# Side-chain changes in a minibinder directed at a ureidoglycolate hydrolase

The target was a ureidoglycolate hydrolase from a Bacillota bacterium, possibly a single domain of the enzyme. Its binding site consisted mainly of β-strands, with nonpolar side chains interspersed among charged and polar ones.

Target sequence: MRVNPAEALGSLGKVYRMPGDIAGEVDAVKRAWAIGVFSGATGEDEVEVKIISVEDVEKTYEKLELHGSSPQIYAVLSGSVAVPAASELDDKVVEFYEVREGEAILVNAKVWHGGAVGIDVPAKVVVVLKKGTGEGDTKKMPLSSSVTFTKCGGGAIR

Starting binder, 63 residues: VVYYYSDDDDDVVVVVEVVDEDDGTTPRKRYFRLSDDDDDFTVLIVVEYYGDGSIVVIIYKEN

Computed backbone of the complex, before any changes:
């Protein structure tokens, strides 16, 4: 299974990168970078924020999930991950998108996706959703065939 | 205010300090400070709520 650059998300989401010191850091005591911008949520909703540890092992996805009204942000603090996403619930259109340290993606609402998997090393990832999405606004549906993330046999990702 | 976010699917242990800034102006802001208890990993997240329903998430690495 090949891994696409995050930019290949296209209409499925957005990509964000931390600006470097040159790009606009004005306070040497405070290092700030903007990762993860999402819109379309109502202004009255709360967000849920968490950090997850992600292992760099082979991962098989038998299901994907979809949120009806919340995008999902994956912001990578350390390591690198692959994130599966698809415009429809079909194993043949599932693609993996690489999100590197200092990068984030926003996967749009109504896009099928799965959990991140680490590439070569474990990763720490900030995940942001609208509060309550996991409990009340998530479809989990089986793929017709499972999709497995593995390193390329030729070592292309390495 | 400190919130703990945990999930049954594993190693998510987060100490979250939450501060609301609601001075009647747009955007309304909520601040989250997250720490990983293993590495003392500290991240500041600012969530901005706009009147058109937009939510913008800004993530800072504190030094």
């Amino acid at each position: 299974m090949r891994v696409n650059p995050a930019e290949a998300l296209g209409s499925l989401g957005k990509v964000y990168r931390m600006p470097g010191d040159i790009a606009g850091e004005v306070d040497a005591v405070k290092r700030a970078w903007a990762i993860g911008v999402f819109s379309g949520a109502t202004g009255e909703d709360e967000v849920e924020v968490k950090i997850i540890s992600v292992e760099d092992v082979e991962k098989t996805y038998e299901k994907l999930e979809l949120h009806g009204s919340s995008p999902q942000i994956y912001a990578v603090l350390s390591g690198s991950v692959a994130v599966p996403a698809a415009s429809e619930l079909d194993d043949k259109v599932v693609e993996f998108y690489e999100v590197r340290e200092g990068e984030a993606i926003l996967v749009n609402a109504k896009v099928w996706h799965g959990g991140a998997v680490g590439i070569d090393v474990p990763a720490k990832v900030v995940v942001v959703l609208k509060k309550g999405t996991g409990e009340g606004d998530t479809k989990k549906m089986p793929l017709s065939s499972s999709v497995t993330f593995t390193k390329c046999g030729g070592g292309a990702i390495r | 205010v400190v919130y703990y976010y945990s999930d049954d699917d594993d190693d998510v242990v987060v100490v979250v300090e939450v501060v609301d800034e609601d001075d009647g102006t747009t955007p309304r802001k909520r601040y989250f400070r997250l720490s990983d208890d293993d590495d003392d990993f500290t991240v500041l997240i600012v969530v901005e709520y706009y009147g058109d329903g937009s939510i913008v998430v800004i993530i800072y690495k504190e030094n």

All structures and binding changes described here were predicted by computation, not observed in experiments. Each step applied swaps to the incumbent, the best binder so far, and was judged against it. Swaps always refer to binder residues.

Step 1 combined V14R+F32Y+I59L. Originally, binder V14 lay against target I51, F32 against target V47 and V49, and I59 against target W33 and I35. Predicted affinity turned out essentially unchanged, and the incumbent stayed. The pose shifted, with R14 only grazing target I51 and Y32 retaining target V49. Binder L59 packed on target W33 and V126 and formed a backbone hydrogen bond with W33, so gains may have offset losses.

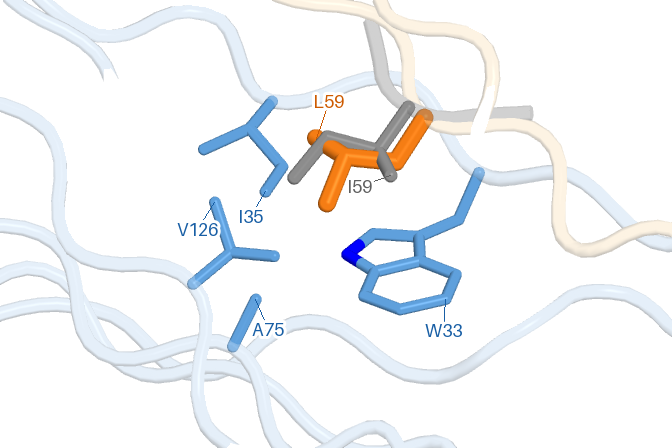
I59L near target W33, I35, A75 and V126, with the old side chain gray, the new one orange and target residues blue. Dashes in these pictures mark polar contacts in a single prediction; the text counts only contacts that most of the models share.

Step 2 introduced D7T+F32N+V57S. Binder D7 had no stable contact, whereas F32 covered target V47 and V49, and V57 met target F38, I73 and V128. The combination was predicted to be detrimental to binding and was discarded. No reliable pose emerged. Small polar groups probably suited these nonpolar patches poorly, although no single swap could be blamed.

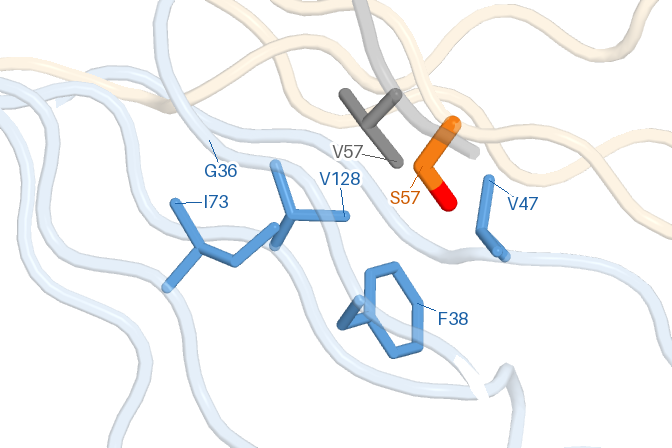
V57S, laid onto the earlier pose, near target F38, V47, I73 and V128.

Step 3 made Y5L, at a first-strand position with no lasting target contact. Binding was likely to be comparable, and the swap was not retained. Binder L5 merely brushed target K50, while L34 lost its packing on target V49. Position 5 appeared peripheral in this pose.

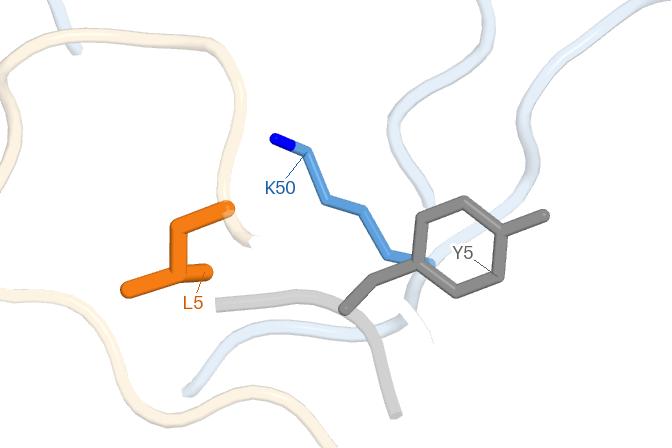
Y5L near target K50, with the old binder laid onto the new pose.

Step 4 tested F32I+G53W+V56I. Binder F32 rested on target V47 and V49, while G53 and V56 only skimmed target G40 and V37, respectively. Put simply, the modelled binder stuck less tightly, and it was rejected. Its pose was too uncertain to assign contacts. Losing the aromatic ring or replacing a flexible glycine with bulky tryptophan could each have contributed.

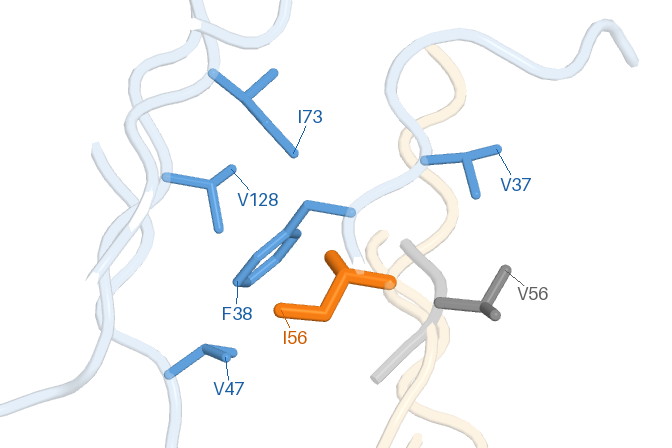
V56I, laid onto the earlier pose, near target V37, F38, V47, I73 and V128.

Step 5 reversed a charge with E62R, where the glutamate had made marginal contact with target R31. According to the prediction, the variant bound about as well as the incumbent, which remained. Binder R62 found no steady partner, suggesting that the original proximity of opposite charges was worth little.

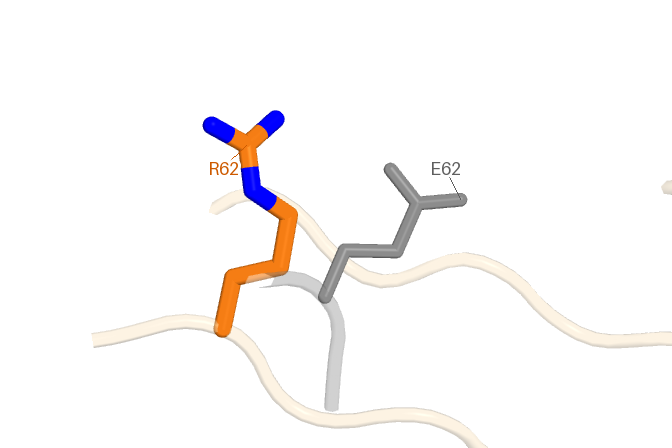
E62R, with no target residue close enough to be drawn.

Step 6 enlarged a second-strand side chain through V12I. The valine had packed against target I51 and I52. Computed affinity turned out much the same, so valine was kept. Binder I12 lay on target S53 instead, apparently trading one contact surface for another without net benefit.

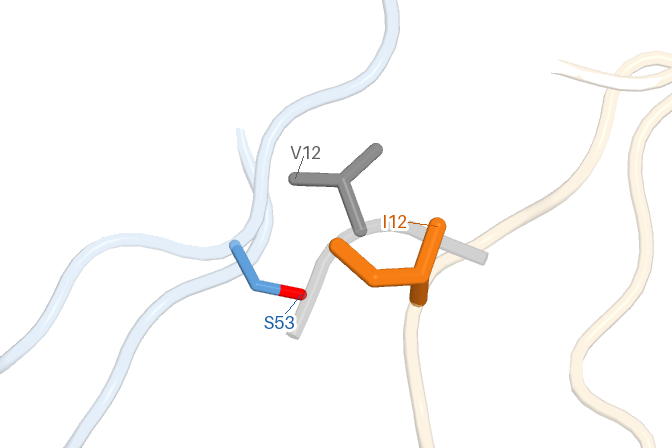
V12I near target S53, with the old binder laid onto the new pose.

Step 7 comprised D7Y+D11Y+Y60M. Binder D7 had no regular partner, D11 grazed target S53, and Y60 packed on target A32. The set was predicted to be neutral for binding and was not adopted. In a shifted pose, Y7 remained unengaged, Y11 brushed target I51 and S53, and M60 preserved the contact with target A32. The new rings seemingly found little surface to cover.

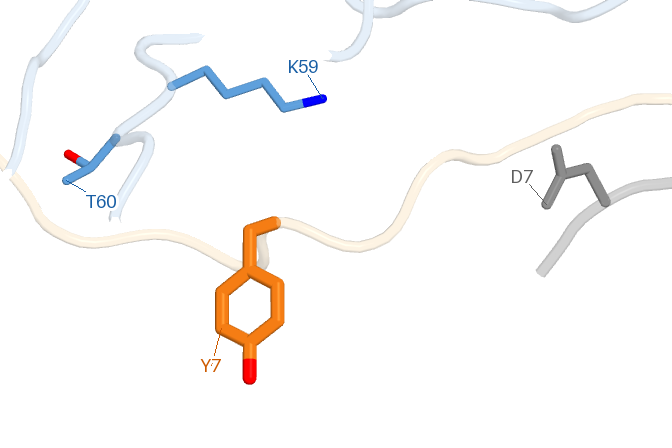
D7Y near target K59 and T60, with the old binder laid onto the new pose.

Step 8 returned to the glutamate lying loosely beside target R31, this time with E62L. Binding was likely to be better, and the variant became the incumbent. Binder L62 had no stable target contact. Elsewhere, binder Y49 exchanged its hydrogen bond to target E46 for one to the backbone of target D45, against which it also packed. The benefit was presumably indirect, and since arginine had been neutral, removing the negative charge did not explain it.

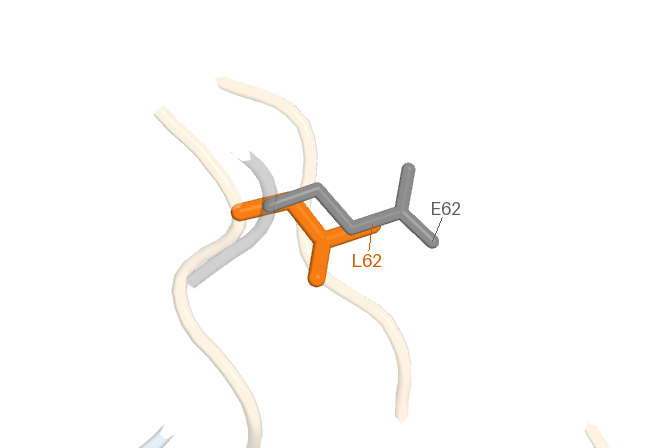
E62L, with no target residue near enough to be shown.

Step 9 brought together S6V+R30Q+L34F. Binder S6 was unengaged, R30 packed and formed a salt bridge with target E46, and L34 spanned target V49, K50 and I51. Put simply, the binder was expected to stick more tightly, and all three swaps were carried forward. V6 made no steady contact, Q30 only skimmed target E46 and V47, and F34 packed on target I51. Binder V12 and V14 gained backbone hydrogen bonds with target S53 and I51, respectively, and binder D8 formed a salt bridge with target K140. This strand pairing plausibly outweighed the lost salt bridge and some lost packing, though no swap was isolated.

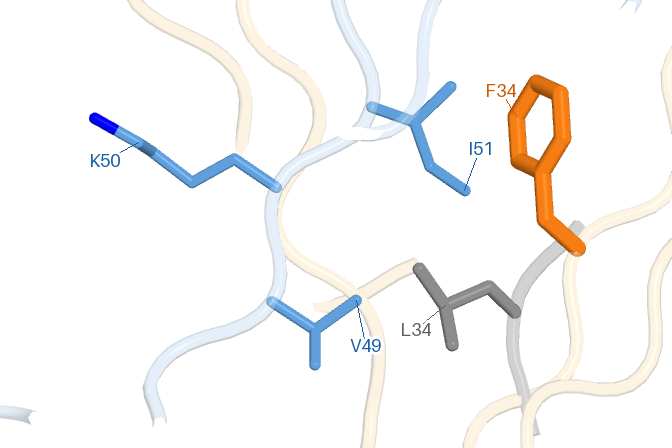
L34F near target V49, K50 and I51.

Step 10 lengthened an acidic loop residue with D39E. The aspartate had a hydrogen bond to target S78 and a salt bridge to target K124. According to the prediction, the variant bound much like the incumbent, which was retained. Binder E39 kept the hydrogen bond but not the salt bridge, which therefore seemed dispensable.

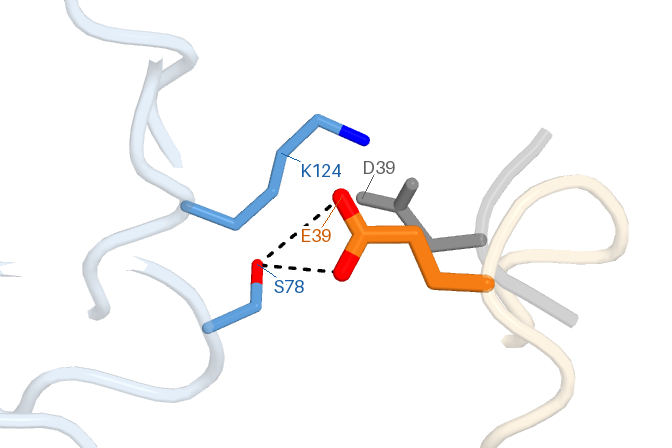
D39E near target S78 and K124.

Step 11 applied D11I+Q30R+V56I. Binder D11 packed on target V54, Q30 grazed target E46 and V47, and V56 grazed target I35 and G36. Predicted affinity turned out lower, and the set was dropped. R30 restored the salt bridge to target E46, and I56 remained marginal. The backbone bond to target S53 passed from binder V12 to I11, binder V13 bonded to the backbone of target I51, and binder D8 lost target K140. The second strand had apparently slipped into a less favorable register.

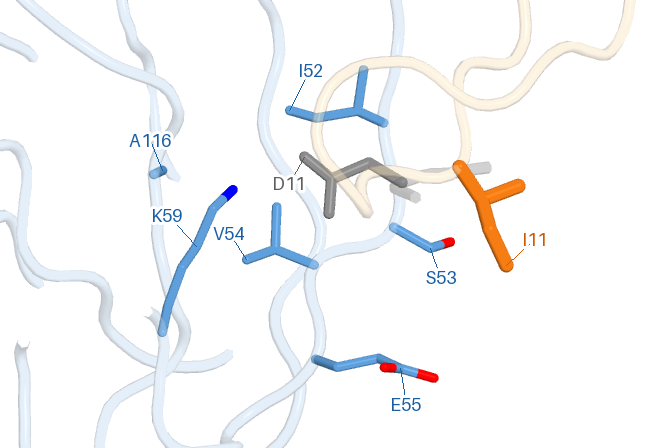
D11I near target I52, S53, V54 and K59.

Step 12 paired V12I+I45V. Binder V12 was bonded through its backbone to target S53, and I45 packed on target V49 and V126. The pair was predicted to be neutral for binding and was set aside. I12 kept the backbone bond, which needs no particular side chain. The shorter V45 held target V49 but not V126, suggesting that the latter contact was minor.

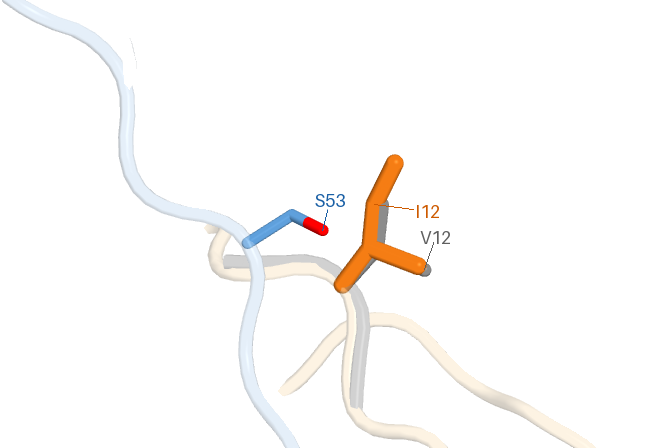
V12I beside target S53.

Step 13 examined Y4V+V12T+I58E. Binder Y4 lacked a steady contact, V12 had its backbone bond to target S53, and I58 lightly touched target A32, W33 and A34. Binding was likely to be better, and this variant took over as incumbent. V4 stayed unengaged, T12 preserved the bond, and E58 packed on target W33. Binder V16 gained a backbone bond to target V49 and packing on target I51, while binder Y5 hydrogen-bonded to target K50. Longer strand pairing offered a plausible explanation, but credit could not be divided among the swaps.

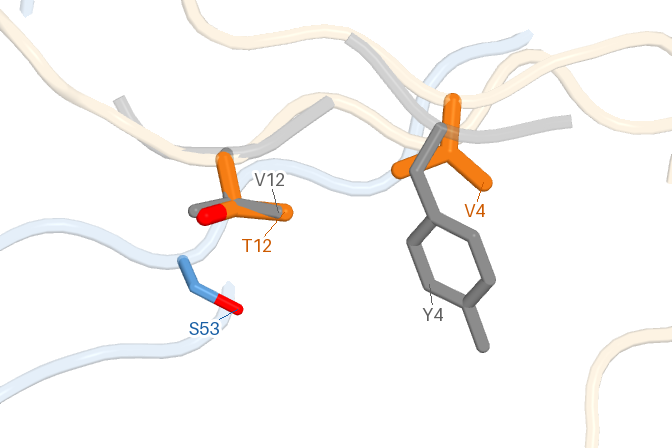
V12T and Y4V, with target S53 drawn.

Step 14 placed I59P in the sixth strand, where the isoleucine packed against target A32 and V126. Put simply, the modelled binder stuck far less tightly, and isoleucine was kept. P59 still touched target W33 and I35, but binder Y5 lost its bond to target K50, and binder D9 its packing and salt bridge with target K59. Proline lacks an amide hydrogen and restricts the backbone, so it probably distorted a strand that had accommodated leucine in step 1.

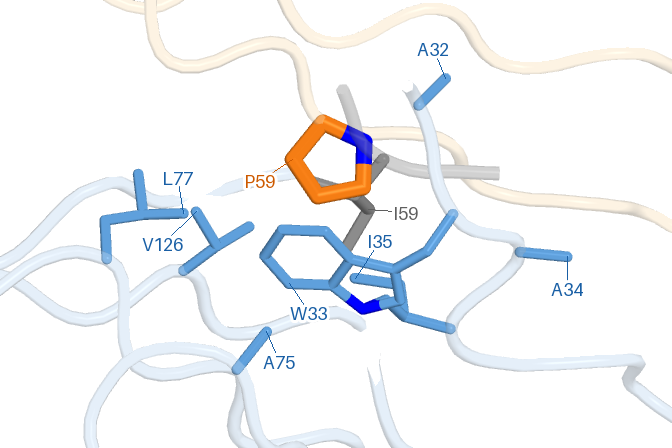
I59P near target A32, W33, I35 and V126.

Step 15 joined S35I+I55K. Binder S35 had no persistent contact, and I55 packed on target D45 and V47. According to the prediction, the variant bound better than the incumbent and replaced it. I35 remained unengaged, while K55 kept the packing on target V47 and hydrogen-bonded to the backbone of target D45. Binder Q30 gained a hydrogen bond to target E46 and binder D11 packed on target V54, although binder Y5 lost its bond to target K50. Lysine's hydrocarbon stem and charged tip may have suited this boundary between nonpolar and acidic surface, but its effect was not separated from that of S35I.

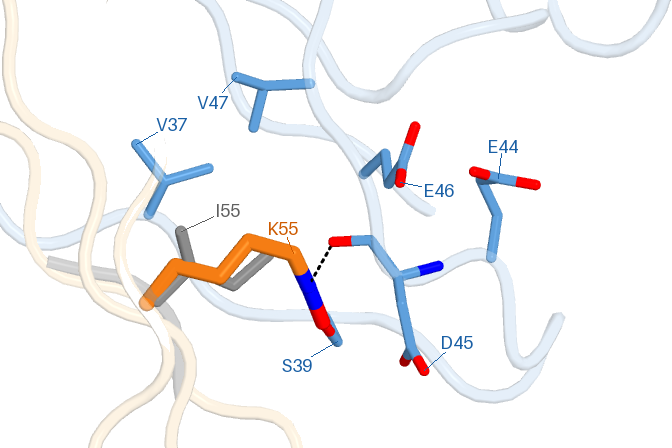
I55K near target V37, D45, E46 and V47.

Step 16 consisted of D11I+I45V+K55I. Binder D11 lay on target I52 and V54, I45 on target V49, and K55 on target V47 while bonding to the backbone of target D45. Computed affinity turned out far lower, and the incumbent stood. V45 retained target V49, and I55 packed on target V37 and V47 without the hydrogen bond. I11 only brushed target I52 and S53, and binder T12 and V14 lost their backbone bonds to target S53 and I51. As in step 11, D11I accompanied disturbed strand pairing, making it a suspect, although it was never tested alone.

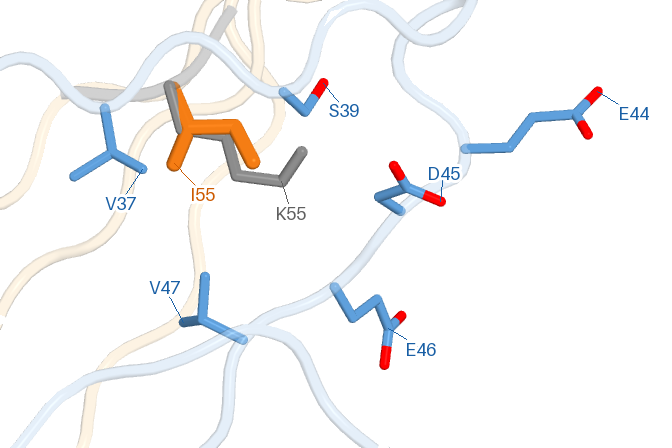
K55I near target V37, D45, E46 and V47.

Step 17 tried D39E+E48N. Binder D39 now only grazed target S78 and K124, and binder E48 had no stable contact. The pair was predicted to be neutral for binding and was not kept. E39 hydrogen-bonded to target S78 and N48 stayed unengaged, while binder L62 gained target V29 and Y60 lost target K30. As in step 10, either acid seemed acceptable at position 39.

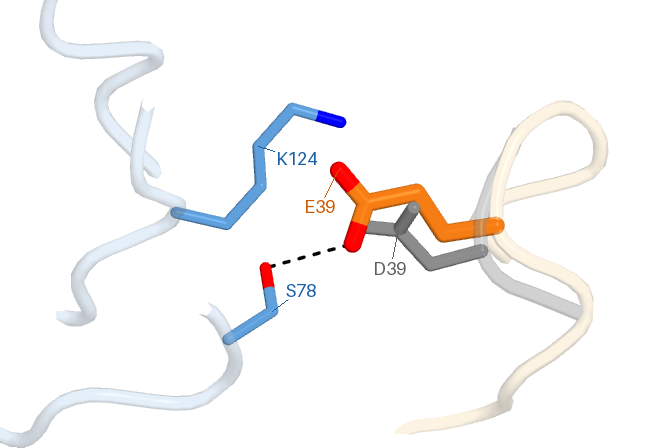
D39E beside target S78 and K124.

Step 18 made D9P in a binder loop, where the aspartate packed and formed a salt bridge with target K59. Binding was likely to be far poorer, and the swap was rejected. P9 had no steady contact, and the pose shifted. Binder D8 lost target K140, D11 lost target V54, and T12 lost its backbone bond to target S53, though it made another hydrogen bond there. Binder D20 also approached the like-charged target E46. Both the missing charge and the stiffened loop may have dislodged this region.

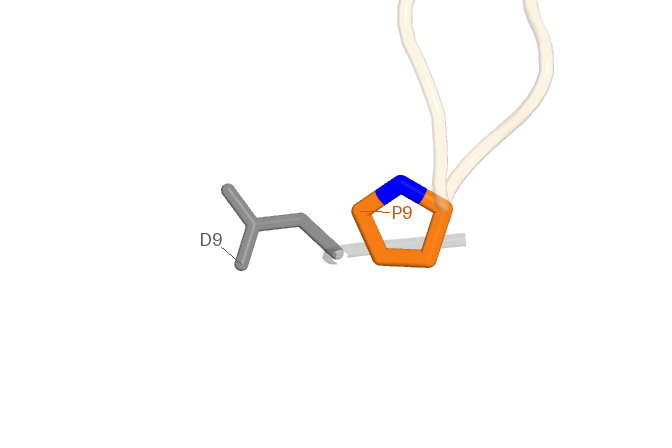
D9P, with the old binder laid onto the new pose and no target residue close enough to be drawn.

The best design overall came from step 15 and carried Y4V+S6V+V12T+R30Q+L34F+S35I+I55K+I58E+E62L. It was predicted to bind far better than the starting binder, with a confidently modelled interface.

Final binder: VVYVYVDDDDDTVVVVEVVDEDDGTTPRKQYFRFIDDDDDFTVLIVVEYYGDGSKVVEIYKLN

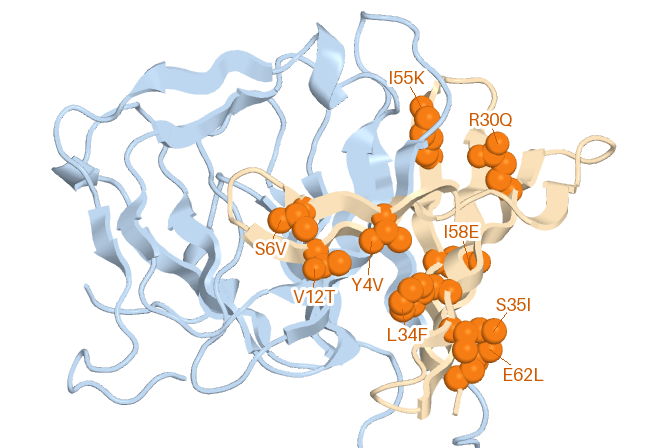
The final complex, with the target pale blue, the binder pale orange and side chains differing from the start as orange spheres.

Taken together, the predictions favored backbone pairing along two target strands. Binder T12, V14 and V16 paired with target S53, I51 and V49, while binder V57, I59 and K61 paired with target I35, W33 and R31. These positions called for strand-compatible residues. The accompanying packing favored nonpolar side chains: binder F32 and F34 over target V47, V49 and I51, binder F41 and V43 on target L77, binder V57 on target I73 and V128, and binder I59 on target W33 and V126.

Around this core, the predictions favored acids at binder positions 8 and 9, facing target K140 and K59, and hydrogen-bond donors such as binder Q30 and K55 near target E46 and D45. Leucine was preferred at position 62, for reasons the contacts left unclear. The clearest thing to avoid was proline at binder position 9 or 59. Isoleucine at position 11 and small polar residues at 32 and 57 were also disfavored, though only as parts of combined swaps.